# Side-chain edits at the interface between a minibinder and TsaE

The target was TsaE, a bacterial protein involved in the biosynthesis of the tRNA modification threonylcarbamoyladenosine. The site consisted largely of loops, together with strand residues and a short helical stretch, and the binder was a helical minibinder of 94 residues.

Target sequence: MRVFSSSEEETLKIGELIGRNLRGAEVICLIGPLGAGKTTLIRGIAKGMGLLEGYQVRSPTFTLINEYPTEKGLLIHADLYRVKELDLEEFMGRGVLVVEWGEGLQVCTCTIRIEIWQEGRVLDFSECEELATALSYGKAC

Starting binder sequence: NARRLQREFDRNMREFERLVSAAERRPGGISFEALRQIRLKLQRAAQRAQQLDEIMGDPAGRRRRLRRQMRARERLIRLLRRVRERRRRARRAA

Predicted starting complex, target first:
């Protein structure tokens, strides 16, 4: 399934729908070039999971991994760009793990590919069947 | 207020530096929880730095906080490299 997003707001709303459909232990790997909207999508996911007040999702540039409390448990945001020292298996089962630049990781339970297309983005859920089904049902409603 | 945010940034950075220094002196493995606390201190400091950058027109202050965070990142990467190597050796020995 491919979903077009024409704006930052649409990317946030898609992320929110994703977050509402998470169970609390998924490993979501986000693949796409710089500026594709990966962090924007994660902000939406956090909102959909019920991010607690006083927290804002930010790129973990200096921290490597950020943790955020949500109503659905922890959202753990990792960025593997130029960093190979992280052992993601330690985070399995501690919450929803969202990994930027995690191409080909065996721990991924869902991979979302984001492509820049014209003035928007295409989000590809082909490697994320369970979530794709949930998103198609929510969209049809 | 800016003064409170700056004190919170400084406190979290000092706590990060203390925890990392203690971890660097230990020849054994570092627990997941110890690493998590180190990361959480840096995360809290980064949040305060961003809040300061949003409310203050102070480029020199922003550069100082950025340099401190970059040095902290370098220390964290070195620590994680040691942890990964220790775990790799432990797995081979098992």
């Amino acid at each position: 399934m491919r979903v077009f997003s024409s704006s930052e707001e649409e990317t946030l709303k898609i992320g929110e729908l994703i977050g509402r459909n998470l169970r609390g232990a998924e490993v979501i790997c986000l693949i796409g070039p710089l500026g594709a909207g990966k962090t924007t999508l994660i902000r939406g996911i956090a909102k959909g999971m019920g991010l607690l007040e006083g927290y804002q999702v930010r790129s973990p540039t200096f921290t490597l991994i950020n943790e955020y409390p949500t109503e659905k448990g922890l959202l753990i945001h990792a960025d593997l760009y130029r960093v190979k020292e992280l052992d993601l298996e330690e985070f399995m089962g501690r919450g929803v793990l969202v990994v930027e630049w995690g191409e080909g990781l065996q721990v991924c339970t869902c991979t979302i590919r984001i492509e820049i297309w014209q003035e928007g983005r295409v989000l590809d859920f082909s490697e994320c069947e369970e979530l794709a089904t949930a998103l198609s049902y929510g969209k049809a409603c | 207020n800016a003064r409170r945010l700056q004190r919170e940034f400084d406190r979290n950075m000092r706590e990060f530096e203390r925890l990392v220094s203690a971890a660097e002196r230990r020849p054994g493995g570092i627990s997941f929880e110890a690493l998590r606390q180190i990361r959480l201190k840096l995360q809290r400091a980064a949040q305060r730095a961003q809040q300061l950058d949003e409310i203050m027109g102070d480029p020199a202050g922003r550069r100082r906080r950025l340099r401190r965070q970059m040095r902290a990142r370098e220390r964290l990467i070195r620590l994680l490299r040691r942890v990964r190597e220790r775990r790799r050796r432990a797995r081979r020995a098992a």

In the starting complex, the binder's second helix lay across target Arg58, Thr63, Ile65 to Glu67 and Phe91, while its third helix faced target Phe62, Leu64, Glu85 and Glu90. All structures and outcomes were computed rather than measured, with each edit's effect inferred from a predicted interface. Each design was made from, and compared with, the best one so far, termed the current lead.

## L40H

L40H on the binder lowered predicted binding relative to the starting design. Leu40, in the second helix, had rested against target Glu67, whereas histidine made no lasting contact, and binder Gln50 also lost its hydrogen bond to target Arg58. The flat, polar ring probably fitted against the glutamate's carbon chain less well than leucine.

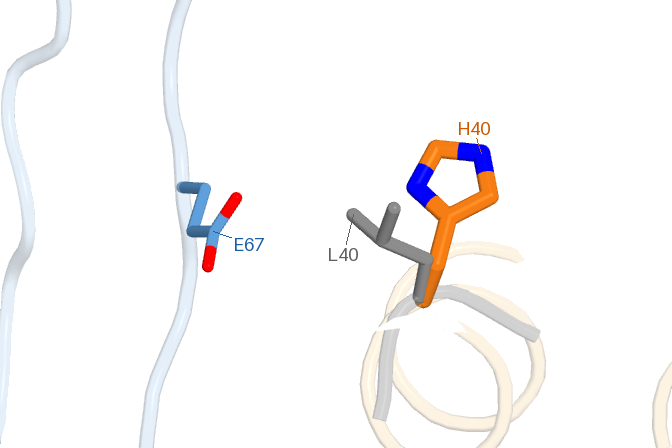
The L40H edit beside target Glu67, with the old side chain in gray, the new one in orange and the target in blue. Dashes in these pictures mark polar contacts in a single prediction; only those that persist from model to model count as bonds in the text.

## R36P

With R36P, modelled binding deteriorated sharply. Arg36, in the second helix, had formed a salt bridge with target Glu67, and the edited binder could not be placed reliably on the target. Proline removes the charge and tends to disrupt helices, so either effect could have been responsible.

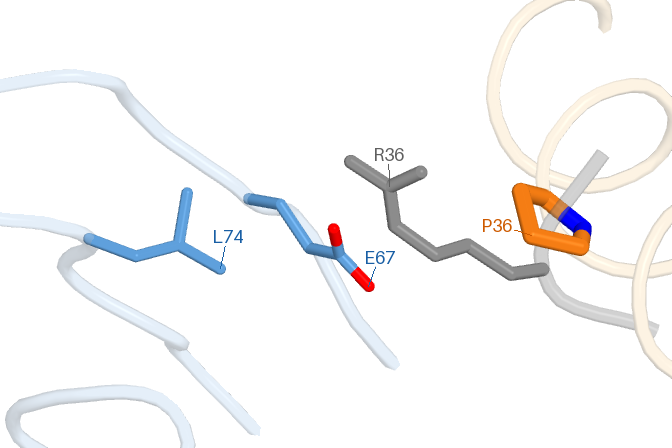
The R36P edit with target Glu67 and Leu74.

## R86E

The binder bearing R86E was predicted to perform much like the current lead, and the edit was not retained. Neither side chain at this third-helix position engaged the target consistently, which probably explains why reversing the charge was tolerated.

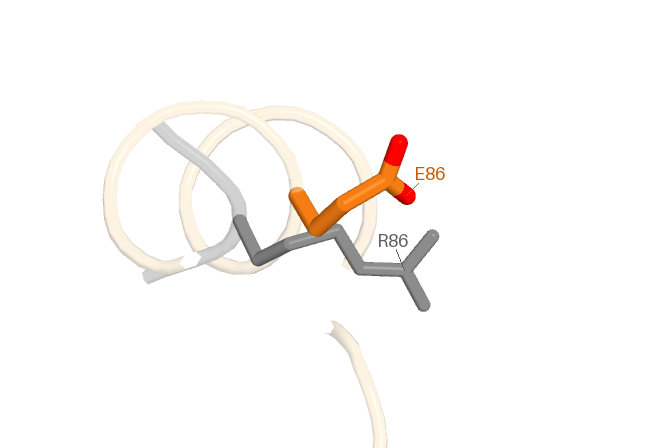
The R86E edit, with no target residue near enough to be drawn.

## F32L/R36K

For F32L/R36K, the computed result was a large loss relative to the current lead. In the second helix, Phe32 had lain against target Glu90, Phe91 and Arg94, while Arg36 paired with target Glu67. Although the replacements preserved hydrophobicity and charge respectively, no dependable complex emerged. Side-chain shape may therefore have mattered, but the two effects could not be separated.

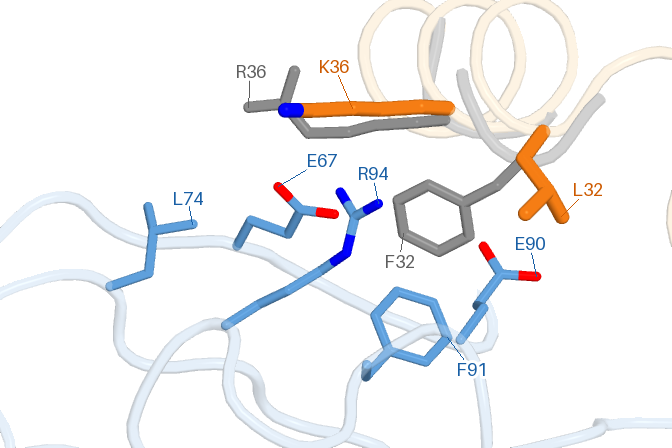
The F32L/R36K edits with target Glu67, Leu74, Glu90, Phe91 and Arg94.

## Q50Y

The model suggested that Q50Y left affinity higher than before, and this design became the current lead. Gln50, in the second helix, had both touched and hydrogen-bonded to target Arg58; tyrosine kept the contact without the bond. An aromatic ring can interact favorably with arginine's flat, charged end, which may have more than repaid that loss.

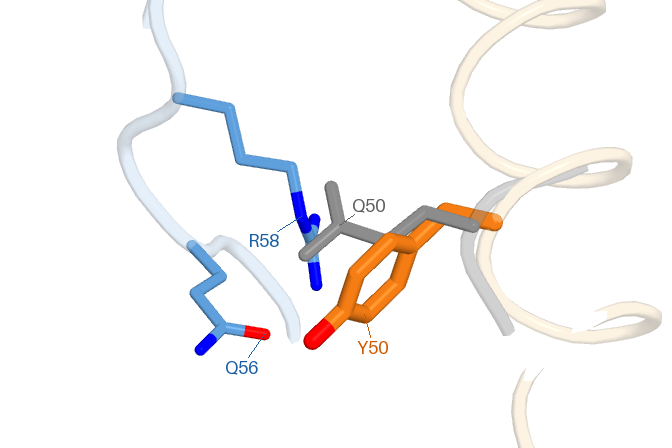
The Q50Y edit with target Gln56 and Arg58.

## Y50Q/R73I

The Y50Q/R73I design was predicted to bind far worse than the current lead. Reverting position 50 restored the hydrogen bond to target Arg58 but surrendered the favorable tyrosine. In the third helix, Ile73 touched target Phe62, Thr63 and Leu64, yet could not reproduce the hydrogen bond from Arg73 to the backbone of target Thr61. Losing that polar anchor plausibly added to the cost of the reversion.

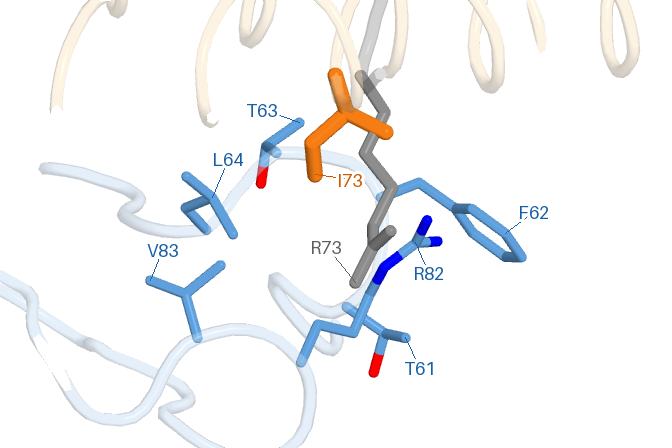
The R73I edit with target Thr61 to Leu64, Arg82 and Val83.

## F32N/Y50H

F32N/Y50H on the binder brought predicted binding down steeply. Asn32 reached target Glu90 but no longer Phe91 or Arg94, and binder Arg87 lost its salt bridge to target Glu90. His50 stayed against target Arg58 and added a hydrogen bond. Both edits replaced a large aromatic side chain with a smaller, more polar one, and either could have contributed.

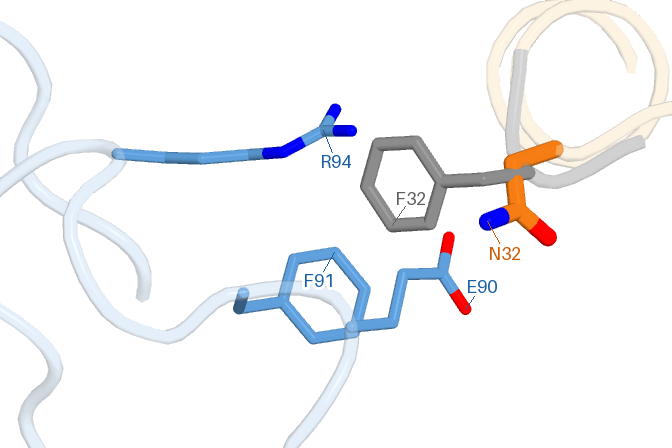
The F32N edit with target Glu90, Phe91 and Arg94.

## Q47M/Q69M

With Q47M/Q69M, modelled binding improved over the current lead, and both edits were carried forward. Met47, in the second helix, reached target Tyr55, where glutamine had made no stable contact. Met69, in the third, lay against target Phe62 as its predecessor had. Elsewhere, binder Arg39 and Glu54 gained salt bridges to target Glu67 and Arg58 respectively, although binder Arg36 approached the like-charged target Arg94 and binder Arg73 left target Leu64. Methionine's flexible, nonpolar chain generally suits aromatic neighbors, but neither edit was tested alone.

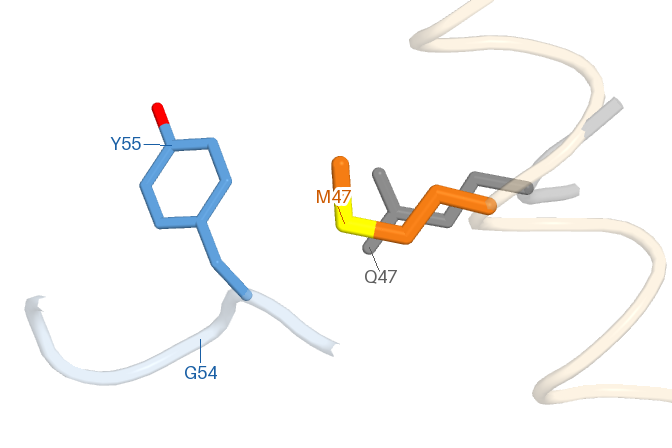
The Q47M edit with target Gly54 and Tyr55.

## R67A

The binder bearing R67A performed about like the current lead in the prediction and was set aside. This third-helix position had no persistent contact with the target before or after, so the long side chain appeared dispensable to the interface.

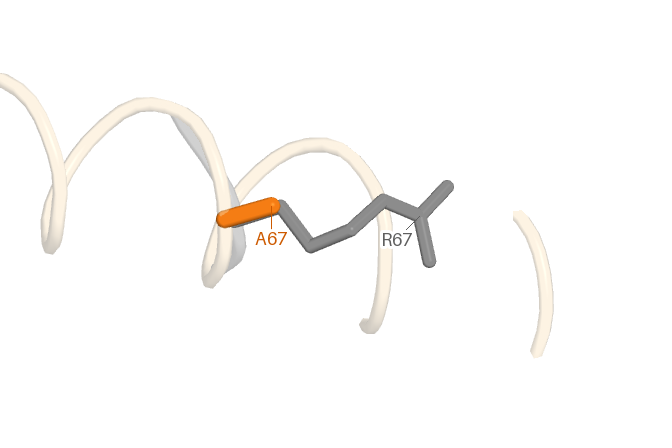
The R67A edit, with no target residue close enough to appear.

## F32N

When F32N was examined alone, the result was a loss in predicted binding. Asparagine again kept target Glu90 while giving up Phe91 and Arg94. Binder Arg39 switched its salt bridge from target Glu67 to Glu90, and binder Arg87 lost one to target Asp87. This isolated a preference for phenylalanine, probably because its ring covered nonpolar surface that a small amide could not.

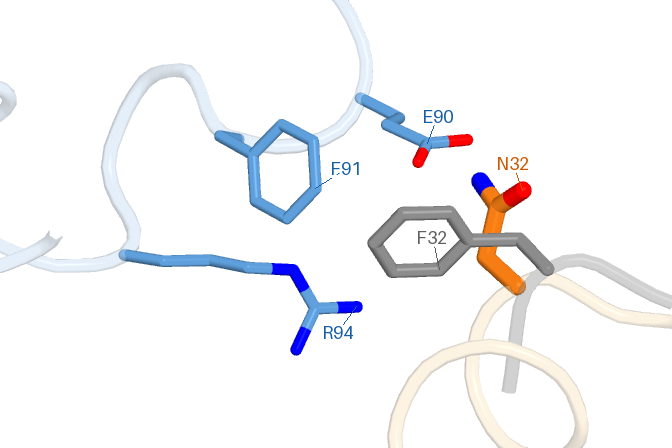
The F32N edit beside target Glu90, Phe91 and Arg94.

## R39M/R73E

The model suggested that R39M/R73E left affinity far lower than before. Arg39, in the second helix, had spanned target Thr63, Ile65 and Phe91 while pairing with Glu67; methionine retained only Ile65. Glu73 turned a like-charge encounter with target Arg82 into a salt bridge but lost the hydrogen bond to the backbone of target Thr61. The better charge match was apparently too little to replace what the arginines had supplied.

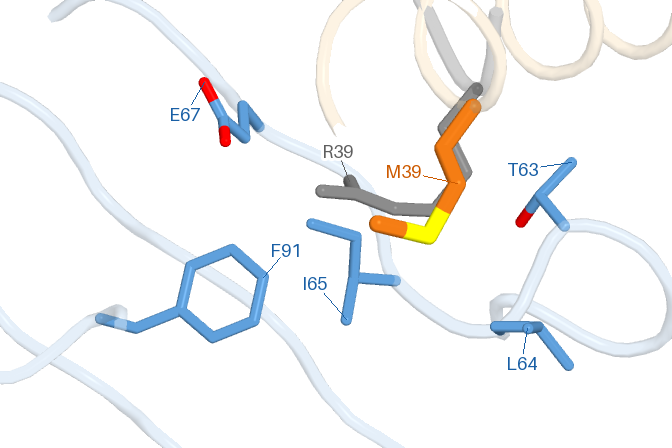
The R39M edit with target Thr63, Leu64, Ile65, Glu67 and Phe91.

## Q43L

The Q43L design was expected to bind much worse than the current lead. In the second helix, leucine preserved the contact with target Asn66 but lost glutamine's hydrogen bond to the backbone of target Glu67, and binder Leu40 also parted from that glutamate. Because the two side chains are similar in size, the missing amide was the likeliest cause.

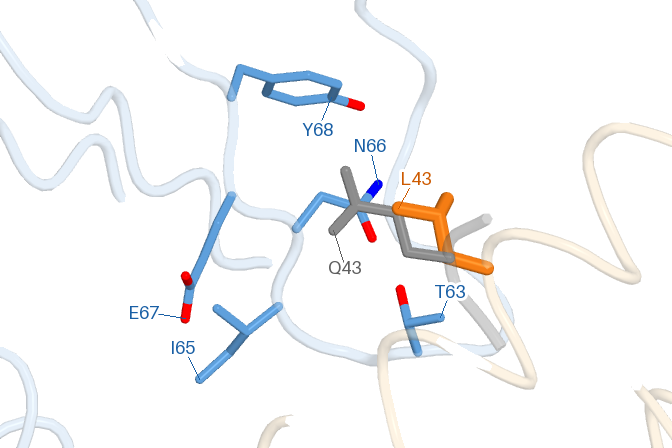
The Q43L edit with target Thr63 and Ile65 to Tyr68.

## R39K/L80F

R39K/L80F on the binder reduced predicted binding. Lys39 kept the salt bridge to target Glu67 and hydrogen-bonded to the backbone of target Ile65, but no longer touched Phe91. In the third helix, Phe80 added target Leu64 and Phe91 to leucine's contact with Leu86. These seemingly favorable contacts did not readily explain the decline.

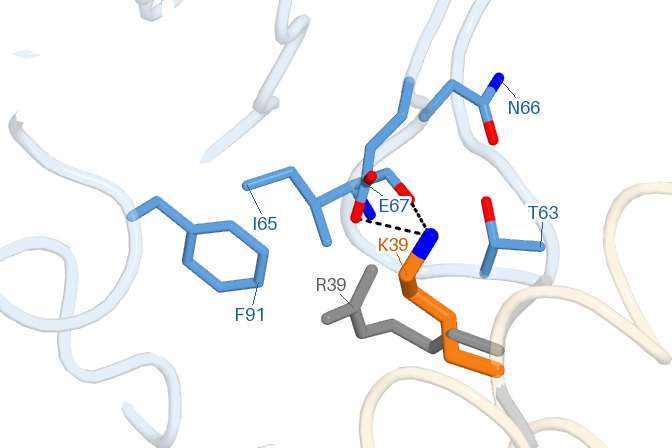
The R39K edit with target Thr63, Ile65, Asn66, Glu67 and Phe91.

## R39K/Y50S

With R39K/Y50S, modelled binding deteriorated severely, and the binder's placement was too uncertain for contacts to be assigned. Serine removed the ring that had rested on target Arg58, while lysine replaced the arginine that had stretched between target Thr63 and Phe91. Weakening separate parts of the second helix's interface together may account for the size of the loss.

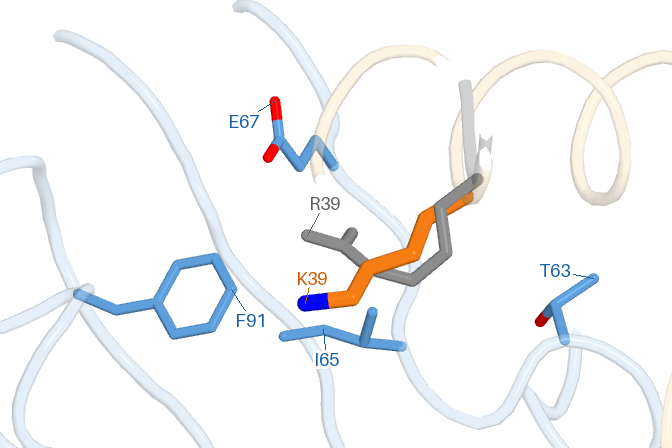
The R39K edit with target Thr63, Ile65, Glu67 and Phe91.

## R39H/I77L

The binder bearing R39H/I77L was predicted to underperform the current lead. His39 touched target Leu64 and Ile65 and hydrogen-bonded to the backbone of Thr63, but lost the Glu67 salt bridge and the Phe91 contact. Leu77, in the third helix, kept isoleucine's contacts with target Leu64 and Val83 and added Glu85. The shorter, mostly neutral histidine seemed the more likely cause, although it was not isolated.

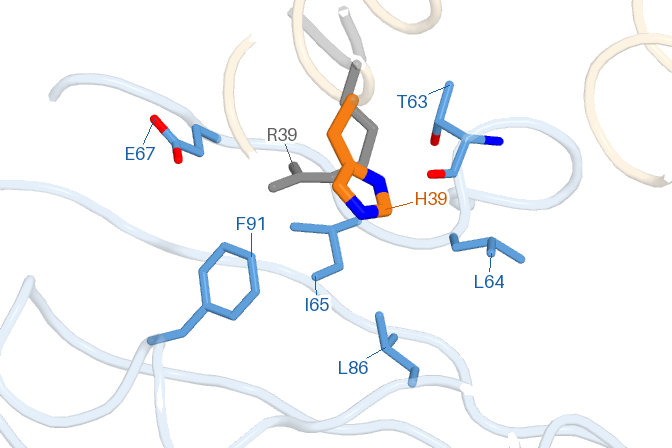
The R39H edit with target Thr63 to Ile65, Glu67, Leu86 and Phe91.

## A46V/M70E

For A46V/M70E, the computed result was a gain in binding, and this design became the current lead. Both positions bordered target Phe62. From the second helix, valine settled against a residue that alanine had only grazed, while in the third, glutamate gave up most of methionine's contact with it. Binder Arg73 gained contact with target Arg82, whereas binder Arg39 and Leu42 left target Phe91 and Phe62 respectively. Valine's extra bulk may have filled a gap, but the gain could be assigned only to the pair.

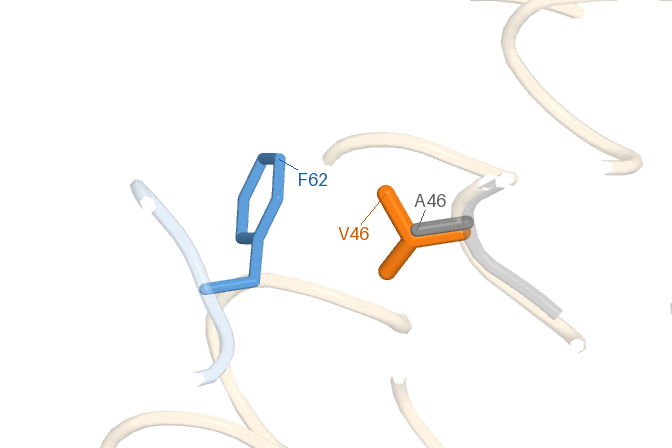
The A46V edit beside target Phe62.

## L42G/R73I

The model suggested that L42G/R73I left affinity much lower than before. Glycine nearly abolished the contact between Leu42 and target Thr63 and may have loosened the second helix. Ile73 again lay along target Phe62 to Leu64 without the hydrogen bond to Thr61, and binder Met47 lost target Tyr55. A new salt bridge between binder Glu70 and target Arg82 did not compensate.

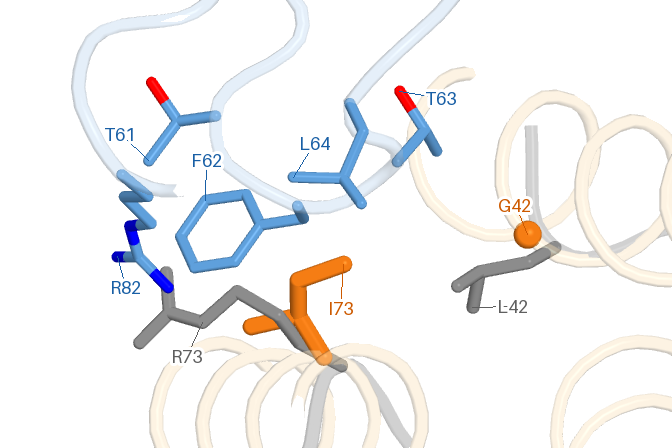
The L42G/R73I edits with target Thr61 to Leu64 and Arg82.

## R39K

The design with R39K alone was predicted to bind far worse than the current lead. Arg39 had touched target Thr63 and Ile65, whereas lysine kept only Ile65. The third helix's contacts also shifted: binder Leu80 left target Leu86, and binder Arg84 exchanged its salt bridge with target Asp87 for a hydrogen bond to the backbone of target Lys84. Since charge was conserved, arginine's reach and broad guanidinium group probably mattered, consistent with the losses in every design that replaced it.

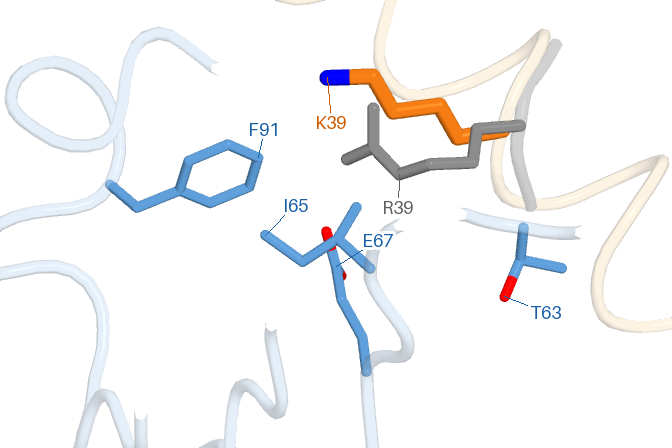
The R39K edit beside target Thr63, Ile65, Glu67 and Phe91.

## The final design and the preferences of the site

The best design combined A46V/M47-side and third-helix changes with the earlier tyrosine, its full set of edits being A46V/Q47M/Q50Y/Q69M/M70E. It was predicted to bind far better than the starting design, and its interface was modelled with confidence.

Final binder sequence: NARRLQREFDRNMREFERLVSAAERRPGGISFEALRQIRLKLQRAVMRAYQLDEIMGDPAGRRRRLRRMERARERLIRLLRRVRERRRRARRAA

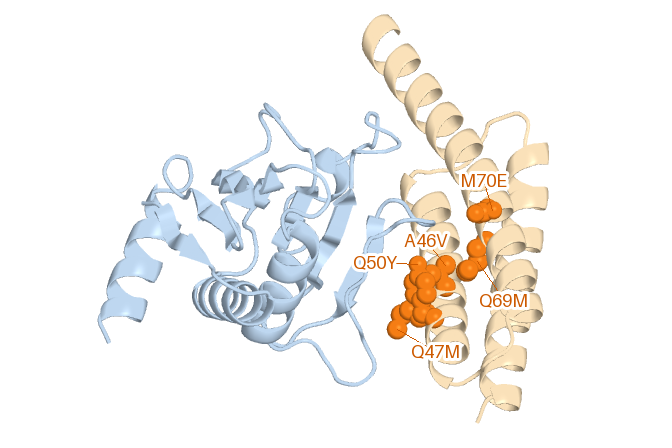
The final complex, with the target in pale blue, the binder in pale orange and the side chains that differ from the start as orange spheres.

The predictions favored nonpolar and aromatic side chains against the target's rings and its Arg58. Single edits supported phenylalanine at binder position 32, beside target Phe91, and tyrosine at 50, against target Arg58, as well as leucine at 40, along target Glu67. Paired edits supported methionine at 47, facing target Tyr55, and valine at 46 and methionine at 69 around target Phe62, with glutamate accommodated at 70.

The predictions also favored particular polar residues on the binder: Arg39 across target Thr63 and Ile65, and Gln43 bonded to the backbone of target Glu67. Binder Arg36, paired with target Glu67, and binder Arg73, bonded to the backbone of target Thr61, appeared worth keeping, although that evidence came from proline or combined edits. Binder Arg81, Arg84 and Arg87 complemented the acidic target residues Glu85, Asp87 and Glu90 but were never varied, and the edits at binder positions 67 and 86 made little difference.

The changes to avoid, on these predictions, were proline and possibly glycine in the second helix, smaller side chains at binder positions 32 and 50, and removal of the hydrogen bonds that positions 43 and 73 made to the target backbone. Lysine was also disfavored at position 39, where positive charge alone did not appear sufficient.